# Shaping a minibinder against CheW

The starting design is a helical, 63-residue minibinder that rests its second and third helices against the chemotaxis protein CheW from Myxococcota.

Target: MTSDIGSGIRSTSTAWDDEETPRRQEQLKLAGFFVGVGLYGIDIMRIKEVIQAAPYPIRPVPHAPAIIEGVITLRGVVIPVIDLRKRFNVEADEEWVPFNKLIIVSVKGRIVGLKVDRVLGELRVGADEVRPAPSMLSKSVGGEGEEFFSGVCKVGDDVVFVVHLEGLIVTGKRSG

Starting design: GEEEFDELFERGLGEAGRENINNIVDIFAEASGDEDDEEYRREIRRALKRIYREIFRERLRRQ

The binder's helix 2 covers a hydrophobic patch that includes CheW's Val61, Pro65, Ile68, Val78 and Pro80, and forms salt bridges with its Lys108 and Arg110. Helix 3 follows the target loop from Arg59 to His63. All structures and outcomes here are computed predictions, not measurements. Each trial mutates the working design, the best binder so far.

## Trial 1: valine in place of Ile24, aspartate in place of Gly33

Ile24, in helix 2, rests on CheW's Val78 and Pro80, while loop residue Gly33 grazes the target's tail. Following these mutations, CheW is predicted to be bound about as well as before, and neither is kept. The shorter valine reaches only Pro80, but the binder's Ile27 now meets that proline too, perhaps compensating.

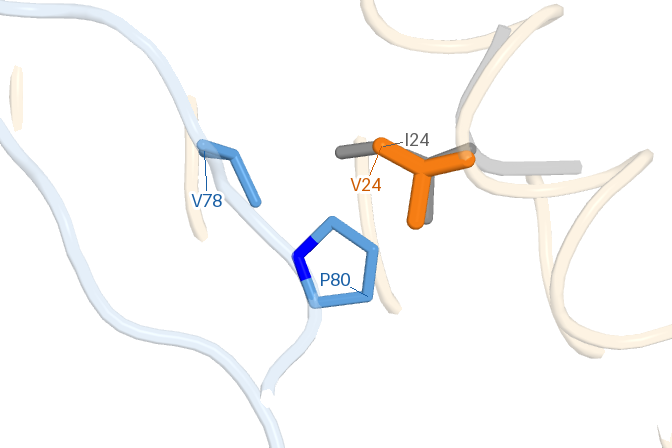
Valine (orange) in place of Ile24 (gray), beside CheW's Val78 and Pro80 (blue). The close-ups each come from a single predicted structure, whose polar contacts are dashed; the discussion ignores those that don't recur across predictions.

## Trial 2: histidine in place of Ile55, aspartate in place of Glu58

In helix 3, Ile55 touches CheW's Arg59 and Thr73, and Glu58 pairs with that arginine. The call is that predicted binding is down, so the working design stands. Histidine retains only Thr73, and aspartate seems too short to sustain the salt bridge.

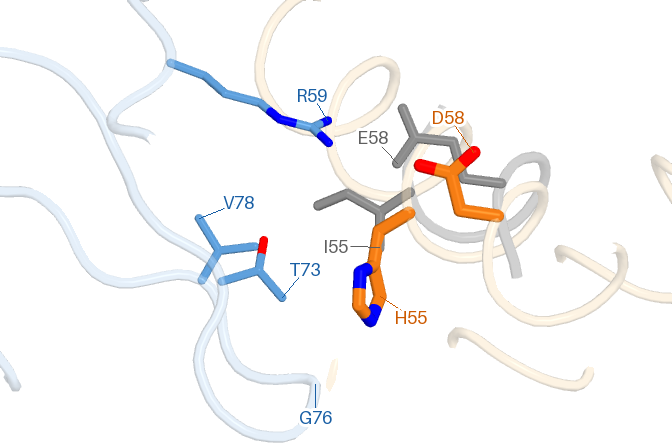
Histidine and aspartate in place of Ile55 and Glu58, near CheW's Arg59 and Thr73.

## Trial 3: tyrosine in place of Ile44, glutamine in place of binder Arg59

Ile44, in helix 3, lies against CheW's His63, and the binder's Arg59 skims target Gly76. The prediction flags a possible affinity loss, and both mutations are dropped. Tyr44 hydrogen-bonds to the His63 backbone while the binder's Tyr40 loses its hold there, suggesting that the tyrosines compete.

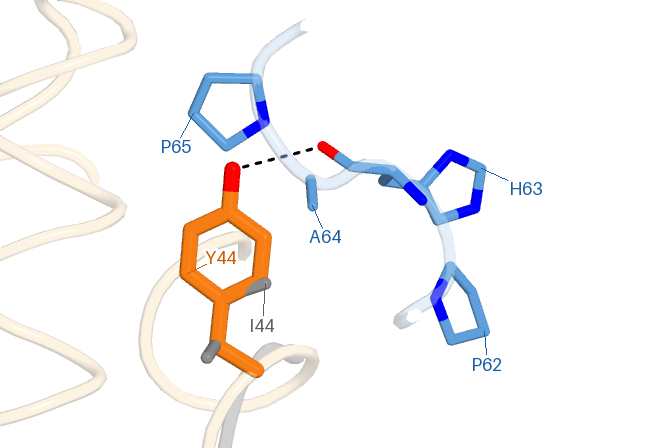
Tyrosine in place of Ile44, beside CheW's Pro62 and His63.

## Trial 4: threonine in place of Ile55, isoleucine in place of Glu58

Both original residues engage CheW's Arg59. With these mutations, the target is expected to be bound less well, so neither stays. Threonine gains a hydrogen bond to target Thr73, which apparently cannot make up for both positions losing the arginine.

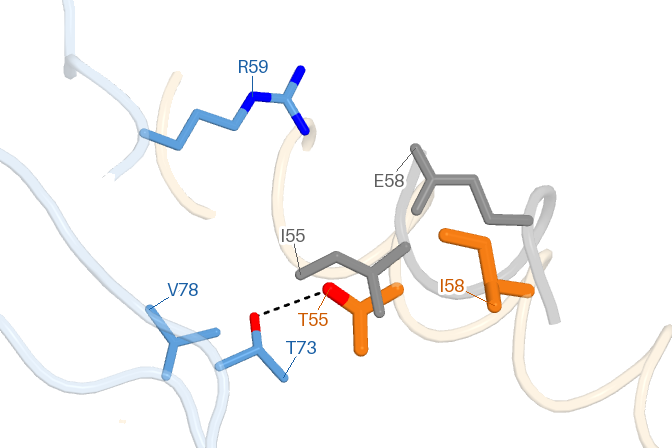
Threonine and isoleucine in place of Ile55 and Glu58, near CheW's Arg59 and Thr73.

## Trial 5: tryptophan in place of Ile24

Ile24 sits over CheW's strand residues Val78 and Pro80. Predicted binding is sharply down, and isoleucine remains. The binder cannot be placed reliably, plausibly because the rigid double ring does not fit between helix and strand.

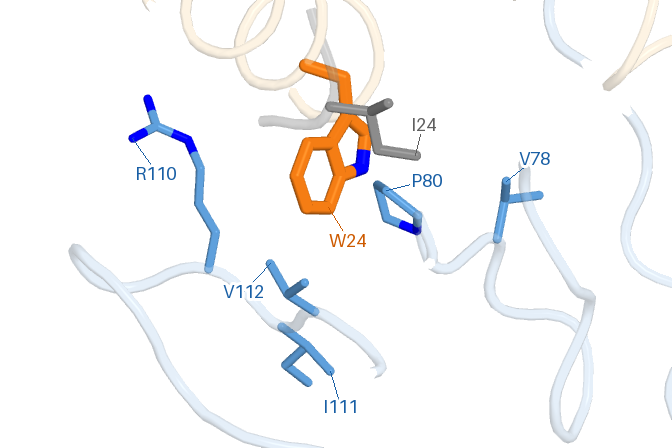
Tryptophan in place of Ile24, with CheW's Val78 and Pro80.

## Trial 6: tryptophan in place of Phe28

Phe28, in helix 2, nestles among CheW's Val61, Ala64, Pro65 and Ile68. The computation flags a possible large affinity loss, so phenylalanine stays. No dependable complex emerges; the hollow may be too tight for a larger ring.

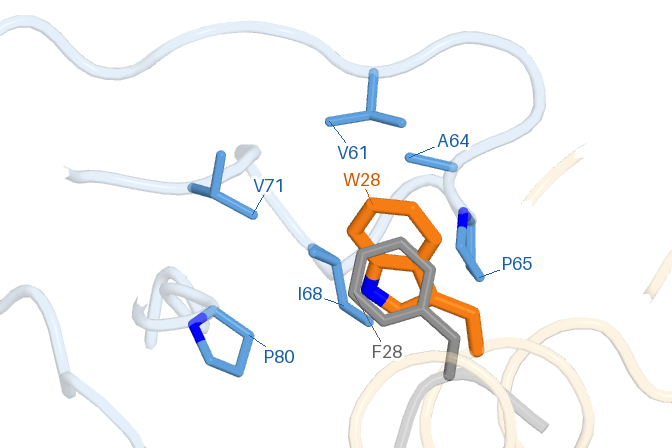
Tryptophan in place of Phe28, with CheW's Val61, Ala64, Pro65 and Ile68.

## Trial 7: glutamate in place of Asn23, arginine in place of Ala31

On helix 2, Asn23 touches CheW's Arg110, and Ala31 its Pro65 and Ile67. Following these mutations, the target is predicted to be bound far worse, and both are discarded. The binder's placement is uncertain. A long, charged arginine on a nonpolar surface is the likelier cause, though neither mutation is tested alone.

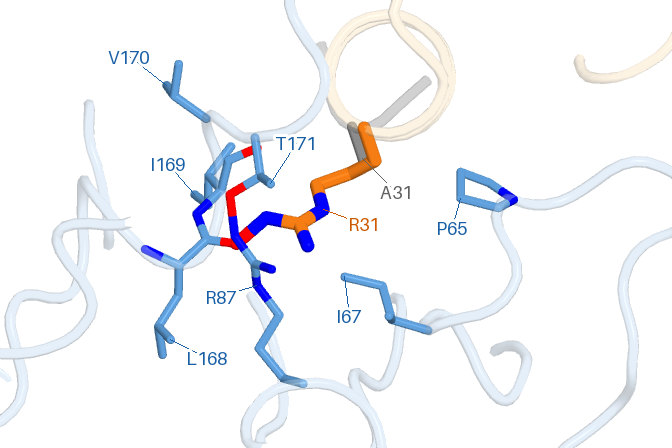
Arginine in place of Ala31, with CheW's Pro65, Ile67 and Ile169.

## Trial 8: methionine in place of Ile24, valine in place of Ala31

Ile24 covers CheW's Val78 and Pro80, and Ala31 its Pro65 and Ile67. The call is that predicted binding is up, and both mutations enter the working design. Flexible methionine preserves the old contacts, while valine additionally reaches target Ile169. Fuller hydrophobic packing probably helps, though the two contributions cannot be separated.

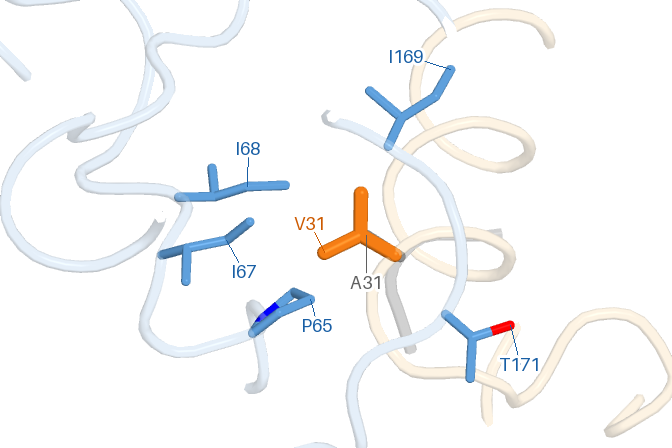
Valine in place of Ala31, with CheW's Pro65, Ile67 and Ile169.

## Trial 9: glutamine in place of Gly33, phenylalanine in place of Leu48

Gly33 brushes CheW's Lys173, and Leu48, in helix 3, meets its Val61. The prediction flags a possible steep affinity loss, so neither mutation is kept. Glutamine picks up target Thr171 and Gly172, and phenylalanine adds Val71, but the binder's Met24 loses Val78 and its Phe28 loses Pro80. The extra bulk may unseat helix 2.

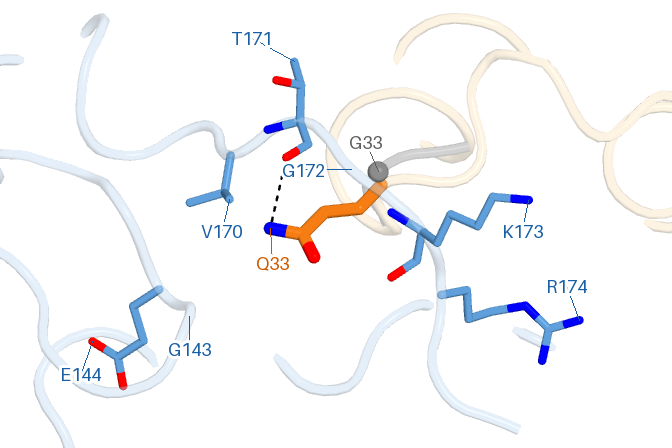
Glutamine in place of Gly33, near CheW's Thr171, Gly172 and Lys173.

## Trial 10: asparagine in place of Ser32, tryptophan in place of Glu58

Ser32, in helix 2, touches CheW's Pro65, and Glu58 pairs with target Arg59. With these mutations, CheW is expected to be bound much more weakly, and the working design stands. Asparagine keeps Pro65, whereas tryptophan finds no lasting partner, which points to the lost salt bridge.

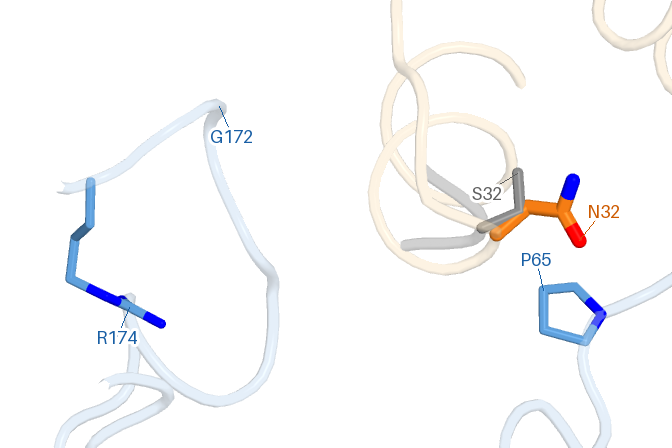
Asparagine in place of Ser32, near CheW's Pro65.

## Trial 11: asparagine in place of Ser32, phenylalanine in place of Tyr52

Ser32 adjoins CheW's Pro65, and Tyr52, in helix 3, leans on its Val78. Predicted binding is up, and both mutations carry forward. These contacts persist, and the binder's Asn20 now also nestles against Val78. Removing the tyrosine hydroxyl may suit this nonpolar spot, although neither mutation is isolated. Since asparagine is tolerated here, tryptophan probably caused the previous loss.

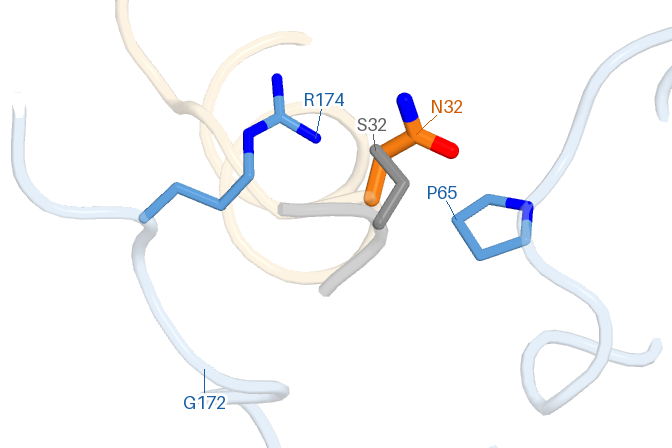
Asparagine in place of Ser32, with CheW's Pro65, Gly172 and Arg174.

## Trial 12: isoleucine in place of Phe28, alanine in place of Glu35

Phe28 now spans CheW's Val61, Ala64, Pro65, Ile68 and Pro80, while loop residue Glu35 hardly reaches its Lys173. A possible affinity loss is predicted, and both mutations are dropped. Isoleucine retains only Ala64, apparently unable to fill the ring's space, and alanine makes no steady contact.

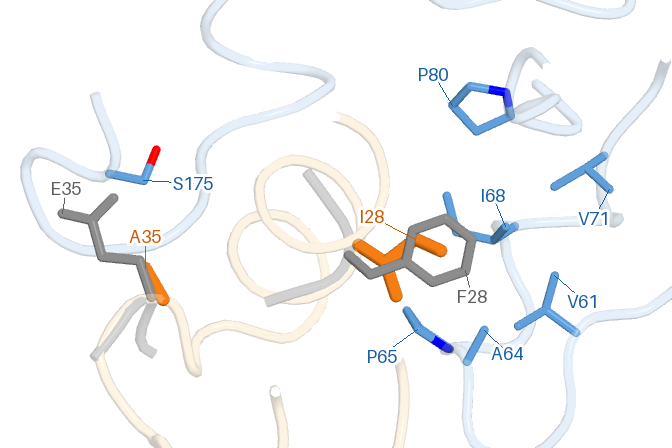
Isoleucine and alanine in place of Phe28 and Glu35, with CheW's Val61, Ala64 and Ile68.

## Trial 13: isoleucine in place of Phe28, arginine in place of Glu43

Phe28 occupies the hydrophobic hollow, and Glu43, in helix 3, flanks CheW's His63. Following these mutations, the target is predicted to be bound far worse, so neither stays. Isoleucine reaches only target Ala64 and Ile68, again suggesting underfilling. Arginine keeps His63, and the contacts do not explain the steeper drop.

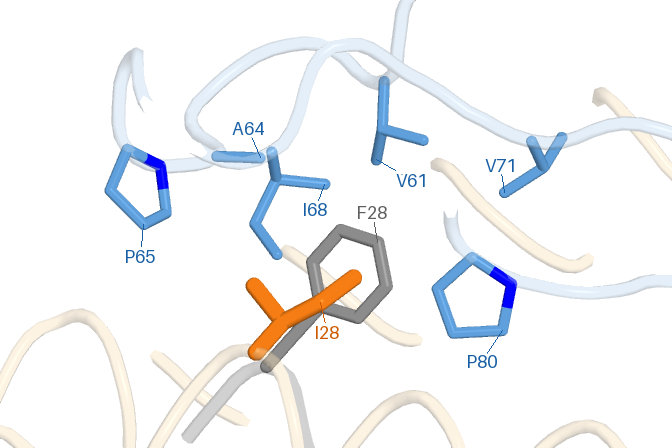
Isoleucine in place of Phe28, with CheW's Ala64 and Ile68.

## Trial 14: glutamate in place of Tyr40, proline in place of binder Arg59

Tyr40, in helix 3, lies against CheW's His63 and hydrogen-bonds to its backbone, while the binder's Arg59 grazes target Thr73 and Gly76. The call is a large fall in predicted binding, and both mutations are discarded. No trustworthy arrangement is found. Glutamate may forfeit the His63 anchor, and proline may distort the helix.

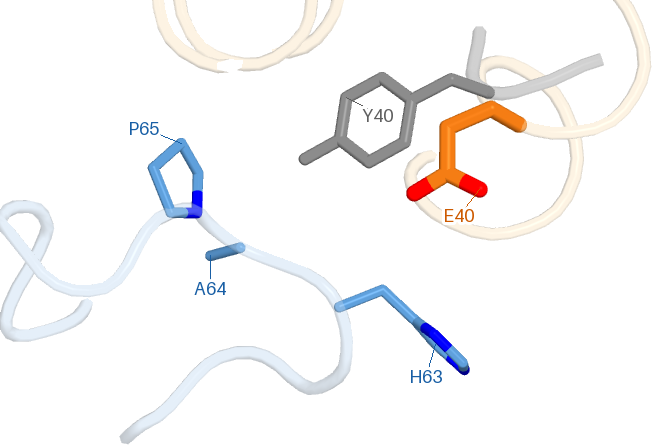
Glutamate in place of Tyr40, with CheW's His63.

## Trial 15: proline in place of Asp26, lysine in place of Ile27

Both helix 2 residues touch CheW's Arg110, with Asp26 forming a salt bridge. The computation flags a possible severe affinity loss, so the working design stands. The bound geometry is unresolved, but proline could break the helix, and lysine could repel the arginine.

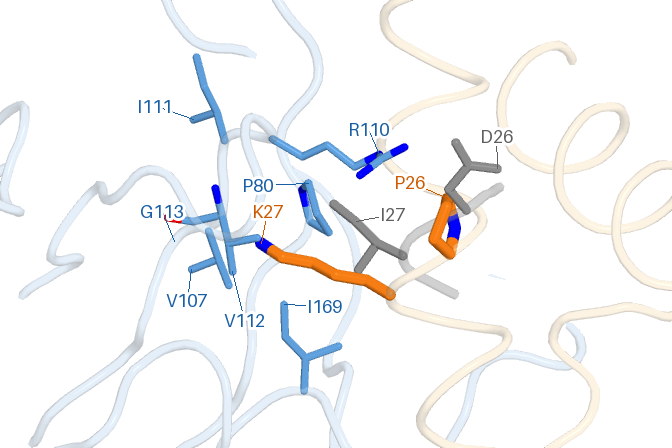
Proline and lysine in place of Asp26 and Ile27, overlaid on the earlier design's pose near CheW's Arg110.

## Trial 16: methionine in place of Glu30

Glu30, in helix 2, forms a salt bridge with CheW's Lys108 and touches its Ile169. Following this mutation, the target is predicted to be bound better, and methionine is kept. It lies against target Lys108, Arg110 and Ile169. Lysine and arginine have long nonpolar stems, and covering them apparently outweighs the lost charge pair.

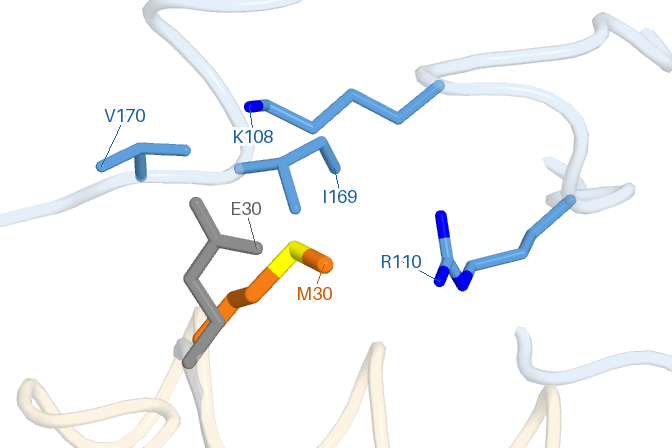
Methionine in place of Glu30, with CheW's Lys108, Arg110 and Ile169.

## What CheW wants from a binder

The best design carries Met24, Met30, Val31, Asn32 and Phe52. Its interface is confidently modelled, and it is predicted to bind far better than the starting design.

Final design: GEEEFDELFERGLGEAGRENINNMVDIFAMVNGDEDDEEYRREIRRALKRIFREIFRERLRRQ

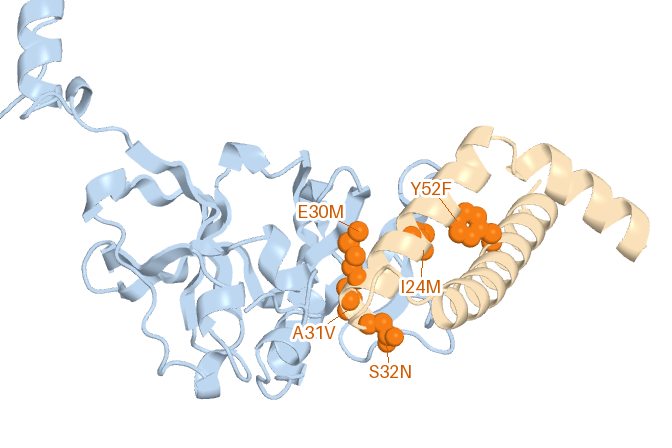
The final complex, with CheW pale blue, the binder pale orange and mutated side chains as orange spheres.

The predictions favor a closely fitted hydrophobic face on helix 2: phenylalanine at 28 among CheW's Val61, Ala64, Pro65 and Ile68, a medium-sized nonpolar residue at 24 over its Val78 and Pro80, and methionine at 30 with compact valine at 31 by its Ile169. From helix 3, Leu48 and Phe52 extend this face.

Around it, they favor keeping the binder's polar anchors: Asn20 on the backbone of target Val78, Tyr40 on that of target His63, Asp26 with target Arg110, and Glu58, supported by Ile55, with target Arg59.

They disfavor tryptophan at 24 or 28. On the less certain evidence of paired mutations, they also argue against shrinking Phe28, replacing Glu58, adding bulk at 33, 44 or 48, placing positive charge at 27, 31 or 43, and putting proline in the contacting helices.